Substitutions in a nanobody against a Volucribacter NAD(P)-binding protein

The target was an NAD(P)-binding domain-containing protein from Volucribacter, possibly a single domain of it: MVAYVREQARLPLQQANLTVIEGTLQQTSHLAKALQRCTAVLCCLGTHQLRKVQFMQEHLPLLAQAMQLASVNRLILLSAFGVGQSYAKANGLAKLAYRTLVKSVYQDKALSEQALAKTDLTTTLILPTVLNLAPLSDQVMVKPLTQVASVNGLAKVGRTNVAKAMLDCVTDKQSIGQQLVVAPAEAVRYRACT

The binder began as this nanobody: QVQLQESGGGLVQAGGSLRLSCAASGSDSRIPGMGWYRQAPGKEREFVAAIIRGIYTGYADSVKGRFTISRDNAKNTVYLQMNSLKPEDTAVYYCAVVLYDGGLEQYWGQGTQVTVSS

Folding the sequences together gives this model.
């Protein structure tokens, strides 16, 4: 596994199967060289900014450019439930937060993902609810957005479960082009079959 | 972590009024979102009202025009004025807060019982 990190990221892991490369996304050739041995990219970029956010719009095109140079086309992108088409399936408090508190962050993600759809990358979008540090649970669902009717968008889901969902997509051809909701099972209502 | 204390619940006749309060403490930053959910026996917890950044409000359709949410930013306290109460409003009312720290986070209070008699 190759971890491409900025100097500000604290990555205390030292593993024989882990290569850590320090750099920025603006270093396009450096990033492309780091990707040459990879078959997929797991993108977990994010920002703590809440206002006038353009972070994903600025950074995702740089990642896509480096991926193209390295001939790596598989992207598993960590987004968020409530971004884009998933907004309509959220509960009322979550919807209010999405259109106010995190509006700029979520618009940035939505616009960057729309621009990404115009590329030749084979992308899966991962749409978790609220992340926490809970251990891996079998009570977490991973389902295409089209198969869910509604979601409590403020329910908590463990980062470990989200990481597993992202890793599972690397070898899952059925996940290509999908938006996968990752949420505790009790937070999700499914479409009626009748 | 964030501690939430609800008050103001009780028994009231249909058509009456109650005012719920929820004070938030134990946060080292301003809490941008505060609101209320409720849960009647045998039912799912449902959204009632919220206020974000002290100015953006949202209400469930079932309470629009009867309930008013407000906030005292200095006290980190949210209020729910409940007028024209109906027996269907009988539930445990939970205070909720929403904040952002690299993602949305939500915390719940212990709840306060509201009972509306016919």
């Amino acid at each position: 596994m190759v971890a491409y990190v900025r100097e500000q990221a604290r990555l205390p892991l030292q593993q024989a199967n882990l290569t850590v490369i320090e750099g920025t996304l603006q270093q396009t050739s450096h990033l492309a060289k780091a990707l040459q041995r990879c078959t997929a990219v797991l993108c977990c970029l994010g920002t703590h900014q809440l206002r006038k956010v353009q972070f994903m719009q600025e950074h995702l095109p740089l990642l896509a450019q480096a991926m193209q140079l390295a001939s790596v086309n598989r992207l598993i992108l960590l987004s968020a439930f409530g971004v884009g088409q998933s907004y309509a399936k959220a509960n009322g408090l979550a919807k209010l937060a999405y259109r106010t508190l995190v509006k700029s962050v979520y618009q940035d993600k939505a616009l960057s993902e729309q621009a990404l759809a115009k590329t030749d990358l084979t992308t899966t979008l991962i749409l978790p609810t609220v992340l926490n540090l809970a251990p891996l649970s079998d009570q977490v669902m991973v389902k295409p957005l089209t198969q869910v009717a509604s979601v409590n968008g403020l329910a908590k889901v463990g980062r470990t479960n989200v990481a597993k969902a992202m890793l599972d997509c690397v070898t899952d051809k059925q996940s290509i082009g999908q938006q996968l909701v990752v949420a505790p099972a009790e937070a999700v209502r499914y479409r009626a079959c009748t | 972590q964030v501690q939430l204390q609800e008050s103001g619940g009780g028994l009231v006749q249909a058509g009456g009024s109650l005012r719920l309060s929820c004070a938030a403490s134990g946060s080292d930053s301003r809490i941008p979102g505060m609101g209320w959910y409720r849960q009647a026996p045998g039912k799912e917890r449902e959204f009632v009202a919220a206020i974000i950044r002290g100015i953006y409000t949202g209400y469930a359709d079932s309470v629009k025009g009867r309930f008013t949410i407000s906030r005292d930013n200095a006290k980190n306290t949210v209020y729910l004025q409940m007028n024209s109460l109906k027996p269907e409003d009988t539930a445990v009312y939970y205070c909720a807060v929403v904040l952002y720290d690299g993602g949305l986070e939500q915390y719940w209070g212990q709840g306060t019982q509201v009972t509306v008699s016919s």

The site centered on a largely hydrophobic helical stretch of the target, from Leu93 to Val102, flanked by a loop carrying His48 and a patch around Val130 and Leu154. The nanobody met it with all three CDRs and part of its framework. Numbering is sequential along each chain, not by an antibody scheme.

All structures were predicted, and all effects on binding were computed from them, not measured. Each variant was compared with the baseline, the best design up to that point.

The first variant was G58D/E105R. Gly58 in CDR2 had grazed target Leu96, and Glu105 in CDR3 had grazed target Val130. The pair ranked better and became the baseline. Asp58 formed a salt bridge with target Arg99, while Arg105 stayed at the fringe. The bridge may have helped, but neither substitution was tested alone.

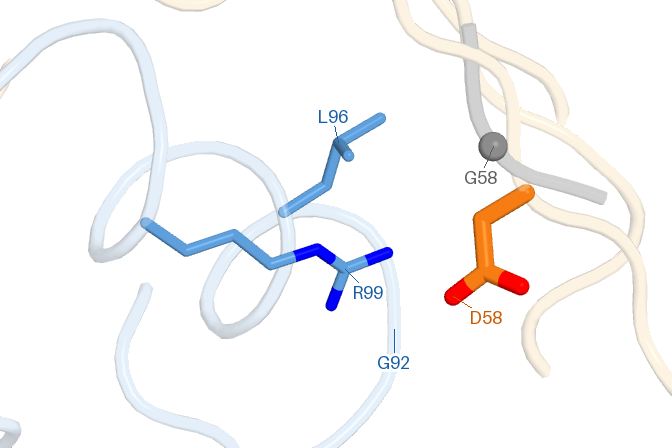
G58D near target Leu96 and Arg99, with the old side chain gray, the new one orange and target residues blue. Each close-up shows one of several predicted models, with close polar atoms joined by dashes; the text goes by what most predictions agree on, which may be fewer bonds.

G102E changed a CDR3 glycine whose backbone hydrogen-bonded to target His48. It was strongly disfavored by the calculation, which found no reliable binding mode. Glycine may allow a backbone shape or a close approach that glutamate cannot.

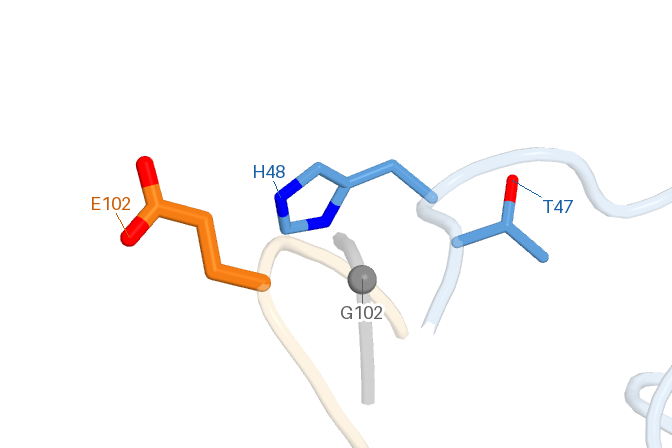
G102E beside target Thr47 and His48.

I52V shortened a CDR2 side chain that lay against target Leu93, Leu96 and Ala97. It was predicted to be beneficial and was kept. Val52 touched target Leu96 and Thr100; binder Val98 reached target Leu154, while binder Phe47 lost touch with target Leu93. The smaller side chain perhaps let the nanobody settle more comfortably against the helix.

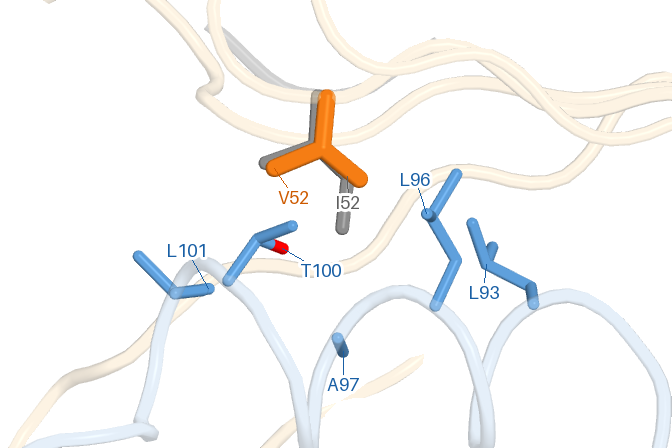
I52V with target Leu93, Leu96, Ala97 and Thr100.

I51F altered the neighboring residue, which only brushed target Leu96. It ranked far worse, with no dependable model of the complex. So faint a contact does not explain this, though the ring may have disturbed the nanobody's own packing beneath CDR2.

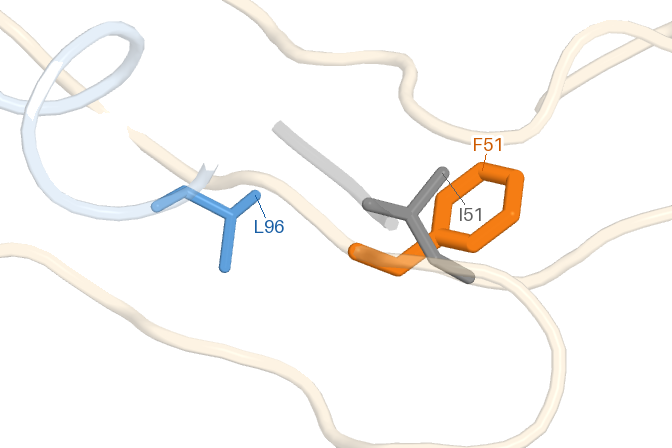
I51F near target Leu96.

Y56I replaced a CDR2 tyrosine resting on target Thr100. It was predicted to destabilize the complex severely, and no convincing arrangement emerged. A short, branched side chain probably could not stand in for the flat ring.

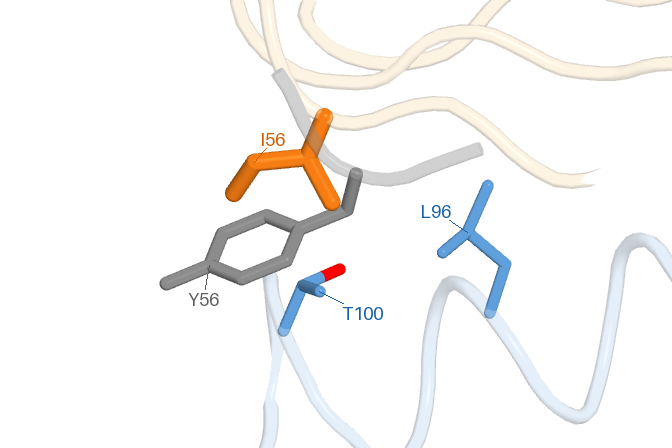
Y56I with target Leu96 and Thr100.

V52L/T57W enlarged two CDR2 residues: Val52, which contacted target Leu96 and Thr100, and Thr57, which skimmed target Leu96 and Arg99. The variant was expected to be a much weaker binder and could not be placed with confidence. Crowding is plausible, but either substitution could have caused it.

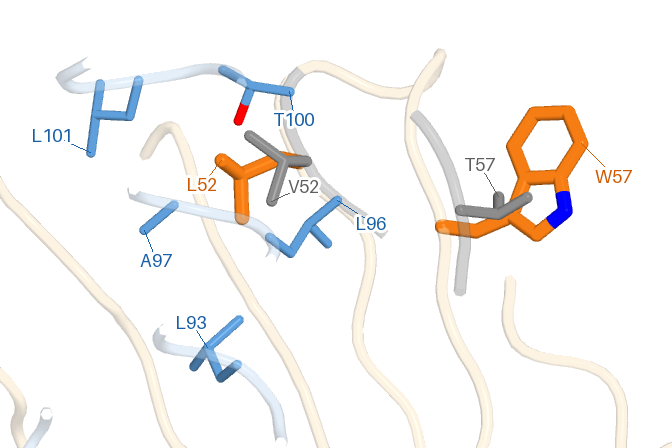
V52L/T57W along target Leu93, Leu96, Ala97, Thr100 and Leu101.

V52Q/L104I combined a polar residue at that same valine with a reshaping of CDR3 Leu104, which sat against target Tyr98, Val102 and Leu154. It ranked far worse, leaving the binding geometry uncertain. An amide may suit the hydrophobic helix poorly, and isoleucine branches closer to the backbone than leucine, but the two effects could not be separated.

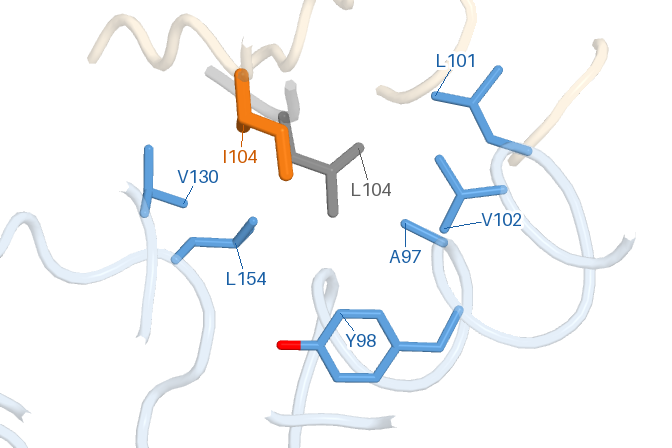
L104I, overlaid on the earlier design's pose, among target Tyr98, Val102 and Leu154.

Q106V changed a CDR3 glutamine that leaned on target Leu154. It was strongly favored by the calculation and became the baseline. Val106 packed against target Val130 and Leu154, and its backbone hydrogen-bonded to target Lys156. Binder Val98 and Leu104 gave up target Leu154, but binder Tyr37 picked it up, Phe47 regained target Leu93, and Tyr100 reached target Val105. Valine likely suited this nonpolar patch, and its preference for an extended backbone may have supported the hydrogen bond.

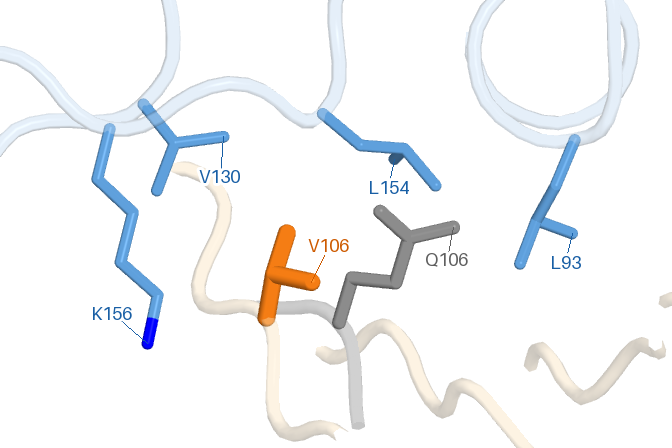
Q106V with target Val130, Leu154 and Lys156.

A50V added two methyl groups to a CDR2 alanine touching target Leu93. It was predicted to be highly deleterious, and no trustworthy complex resulted. There was probably little spare room against that leucine.

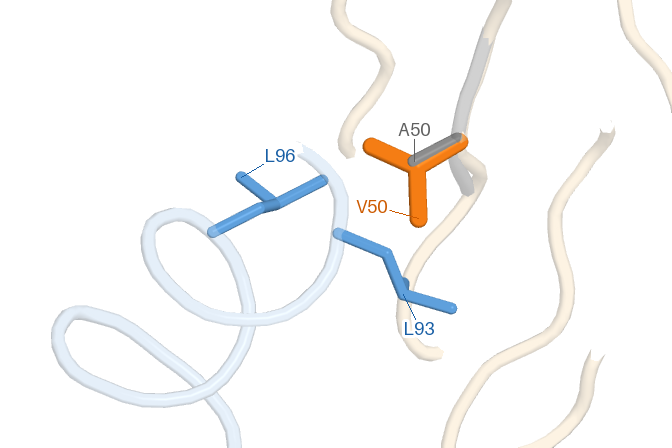
A50V, overlaid on the earlier design's pose, beside target Leu93 and Leu96.

Y56R/T57Q replaced the tyrosine on target Thr100 and the threonine at the edge of target Leu96. The pair ranked far worse and gave no credible binding mode. Losing the ring or bringing a positive charge toward target Arg99 could have mattered, though the glutamine might also have contributed.

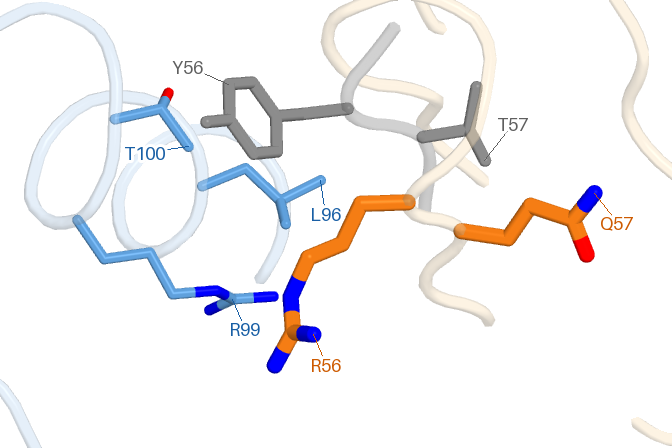
Y56R/T57Q near target Leu96, Arg99 and Thr100.

R53L exchanged a CDR2 arginine that hydrogen-bonded to the backbone of target Leu101. It was predicted to stabilize the complex and was carried forward. Leu53 packed against target Thr100 and Leu101, and binder Asp101 gained a hydrogen bond to target His48. Nonpolar contact apparently served this end of the helix better than a flexible, charged side chain did.

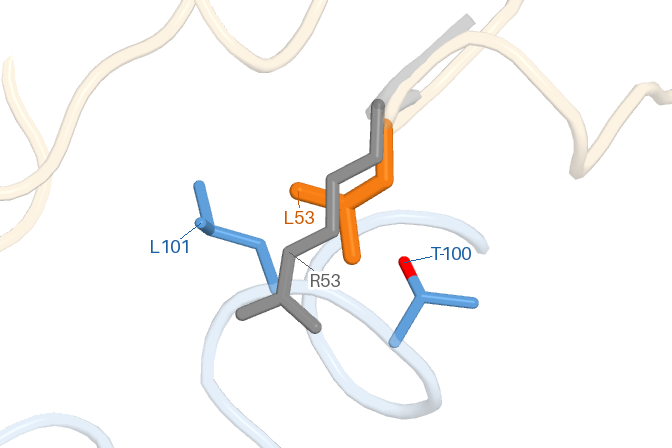
R53L against target Thr100 and Leu101.

P32L changed the CDR1 proline lying on target Leu101. The calculation disfavored it heavily and did not settle on a reliable complex. Proline's compact ring may have both fitted the space and held the loop in shape.

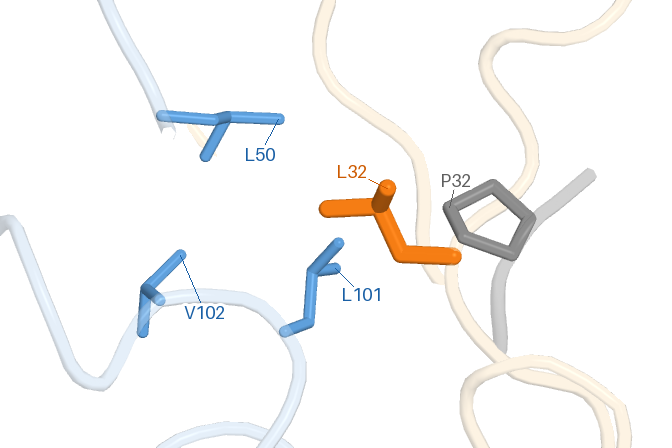
P32L, overlaid on the earlier design's pose, near target Leu50, Leu101 and Val102.

D58E lengthened the aspartate paired with target Arg99. It was predicted to be neutral, so Asp58 stayed. Glu58 kept the salt bridge, although the bond from binder Asp101 to target His48 disappeared. The flexible arginine could presumably accommodate either length.

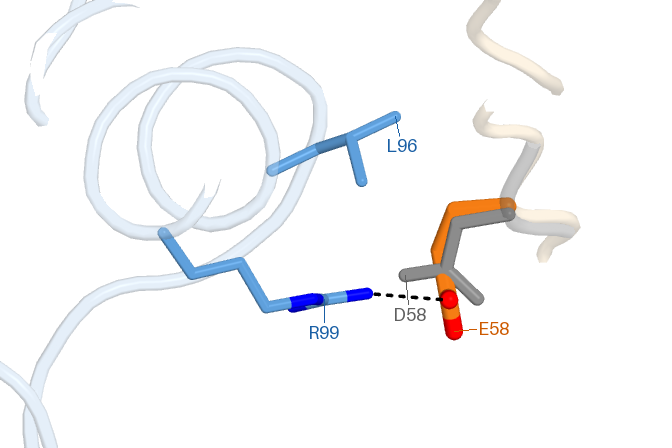
D58E with target Leu96 and Arg99.

Y56F removed the hydroxyl from the tyrosine on target Thr100. It ranked about the same and was not adopted. Phe56 preserved the contact, suggesting that the ring mattered and the hydroxyl was dispensable.

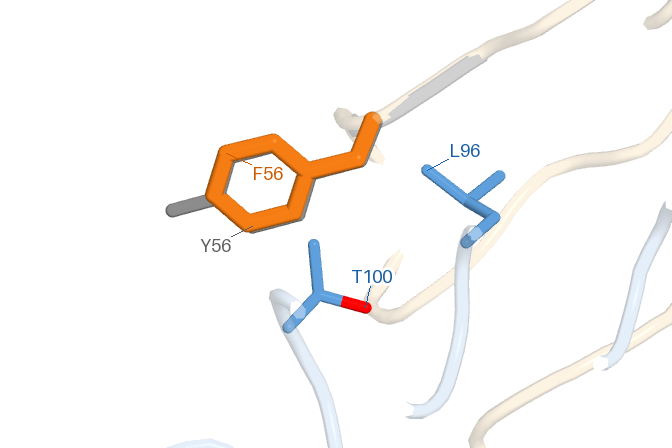
Y56F with target Leu96 and Thr100.

Y56R, this time alone, again replaced the ring on target Thr100. It was expected to be a much weaker binder. Arg56 still touched that threonine and binder Val106 added packing with target Lys156, while binder Asp101 lost its bond to target His48. These shifts hardly account for so large a drop. Taken with the isoleucine and phenylalanine variants, the result pointed to a need for an aromatic surface.

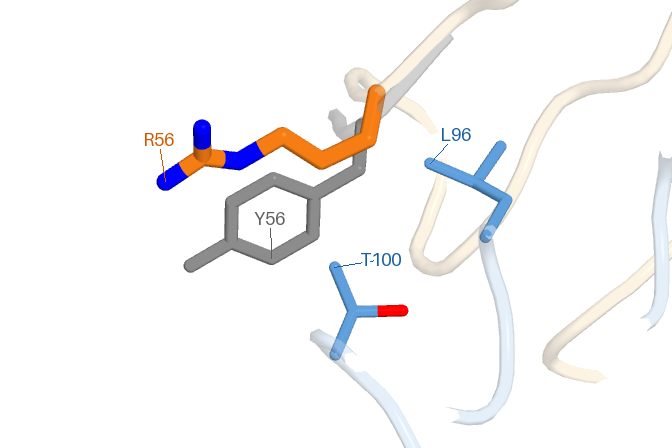
Y56R with target Leu96 and Thr100.

D58R reversed the charge of the residue bridged to target Arg99. The calculation was essentially indifferent, and the baseline stood. Arg58 sat near the like charge of that arginine, but both it and binder Tyr56 now packed against target Leu96. The added packing may have offset the lost bridge, which evidently was not essential in the model.

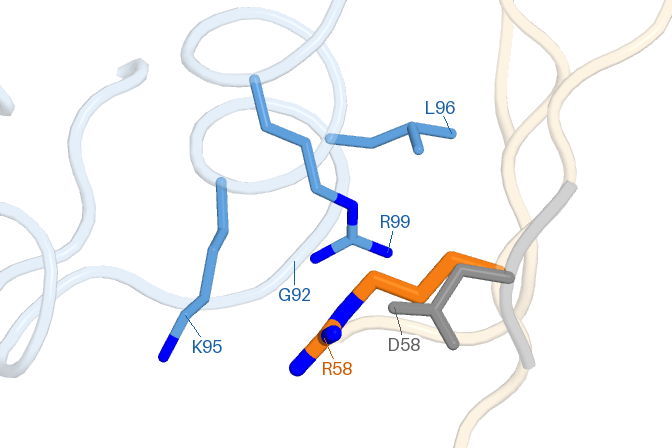
D58R near target Lys95, Leu96 and Arg99.

Y100D replaced a CDR3 tyrosine that hydrogen-bonded to the backbone of target Thr47 and contacted target His48, Leu50, Val102 and Val105. It ranked far worse, with no confident placement on the target. Aspartate probably left this space unfilled while putting a charge among nonpolar side chains.

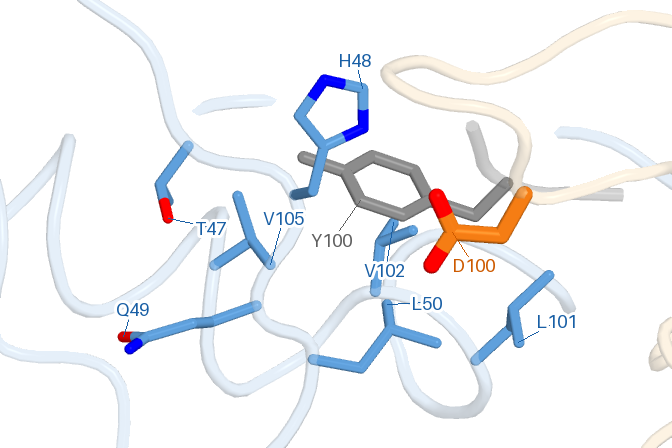
Y100D, overlaid on the earlier design's pose, among target Thr47, His48, Leu50, Val102 and Val105.

The best design carried I52V/R53L/G58D/E105R/Q106V. It ranked far better than the start and had a confidently predicted interface: QVQLQESGGGLVQAGGSLRLSCAASGSDSRIPGMGWYRQAPGKEREFVAAIVLGIYTDYADSVKGRFTISRDNAKNTVYLQMNSLKPEDTAVYYCAVVLYDGGLRVYWGQGTQVTVSS

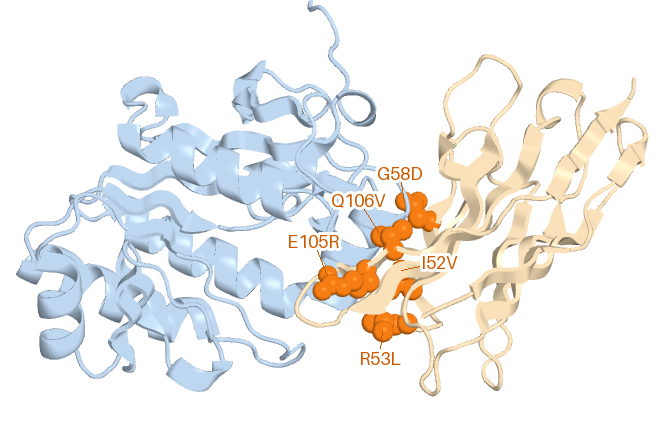
The final complex, with the target pale blue, the binder pale orange and side chains that differ from the start as orange spheres.

Overall, the predictions favored closely fitted nonpolar contact with the target helix. On the binder, that meant a small Ala50 against target Leu93, valine over isoleucine at position 52 against target Leu96, Leu53 and Pro32 against target Leu101, and tyrosine or phenylalanine at position 56 over target Thr100. In CDR3, they favored Tyr100 between the target's His48 loop and helix, glycine at position 102, and Val106 on target Val130 and Leu154, the clearest single gain.

Binder Tyr37, Phe47 and Val98 on target Leu93, and the salt bridge from binder Glu44 to target Arg189, were part of the modelled interface but were never varied. Binder Leu104, on target Tyr98 and Val102, was changed only in a pair. Position 58 tolerated either charge. The predictions argued against extra bulk at binder positions 32, 50 and 51, against glutamate at 102, and against giving up the aromatic rings at 56 and 100.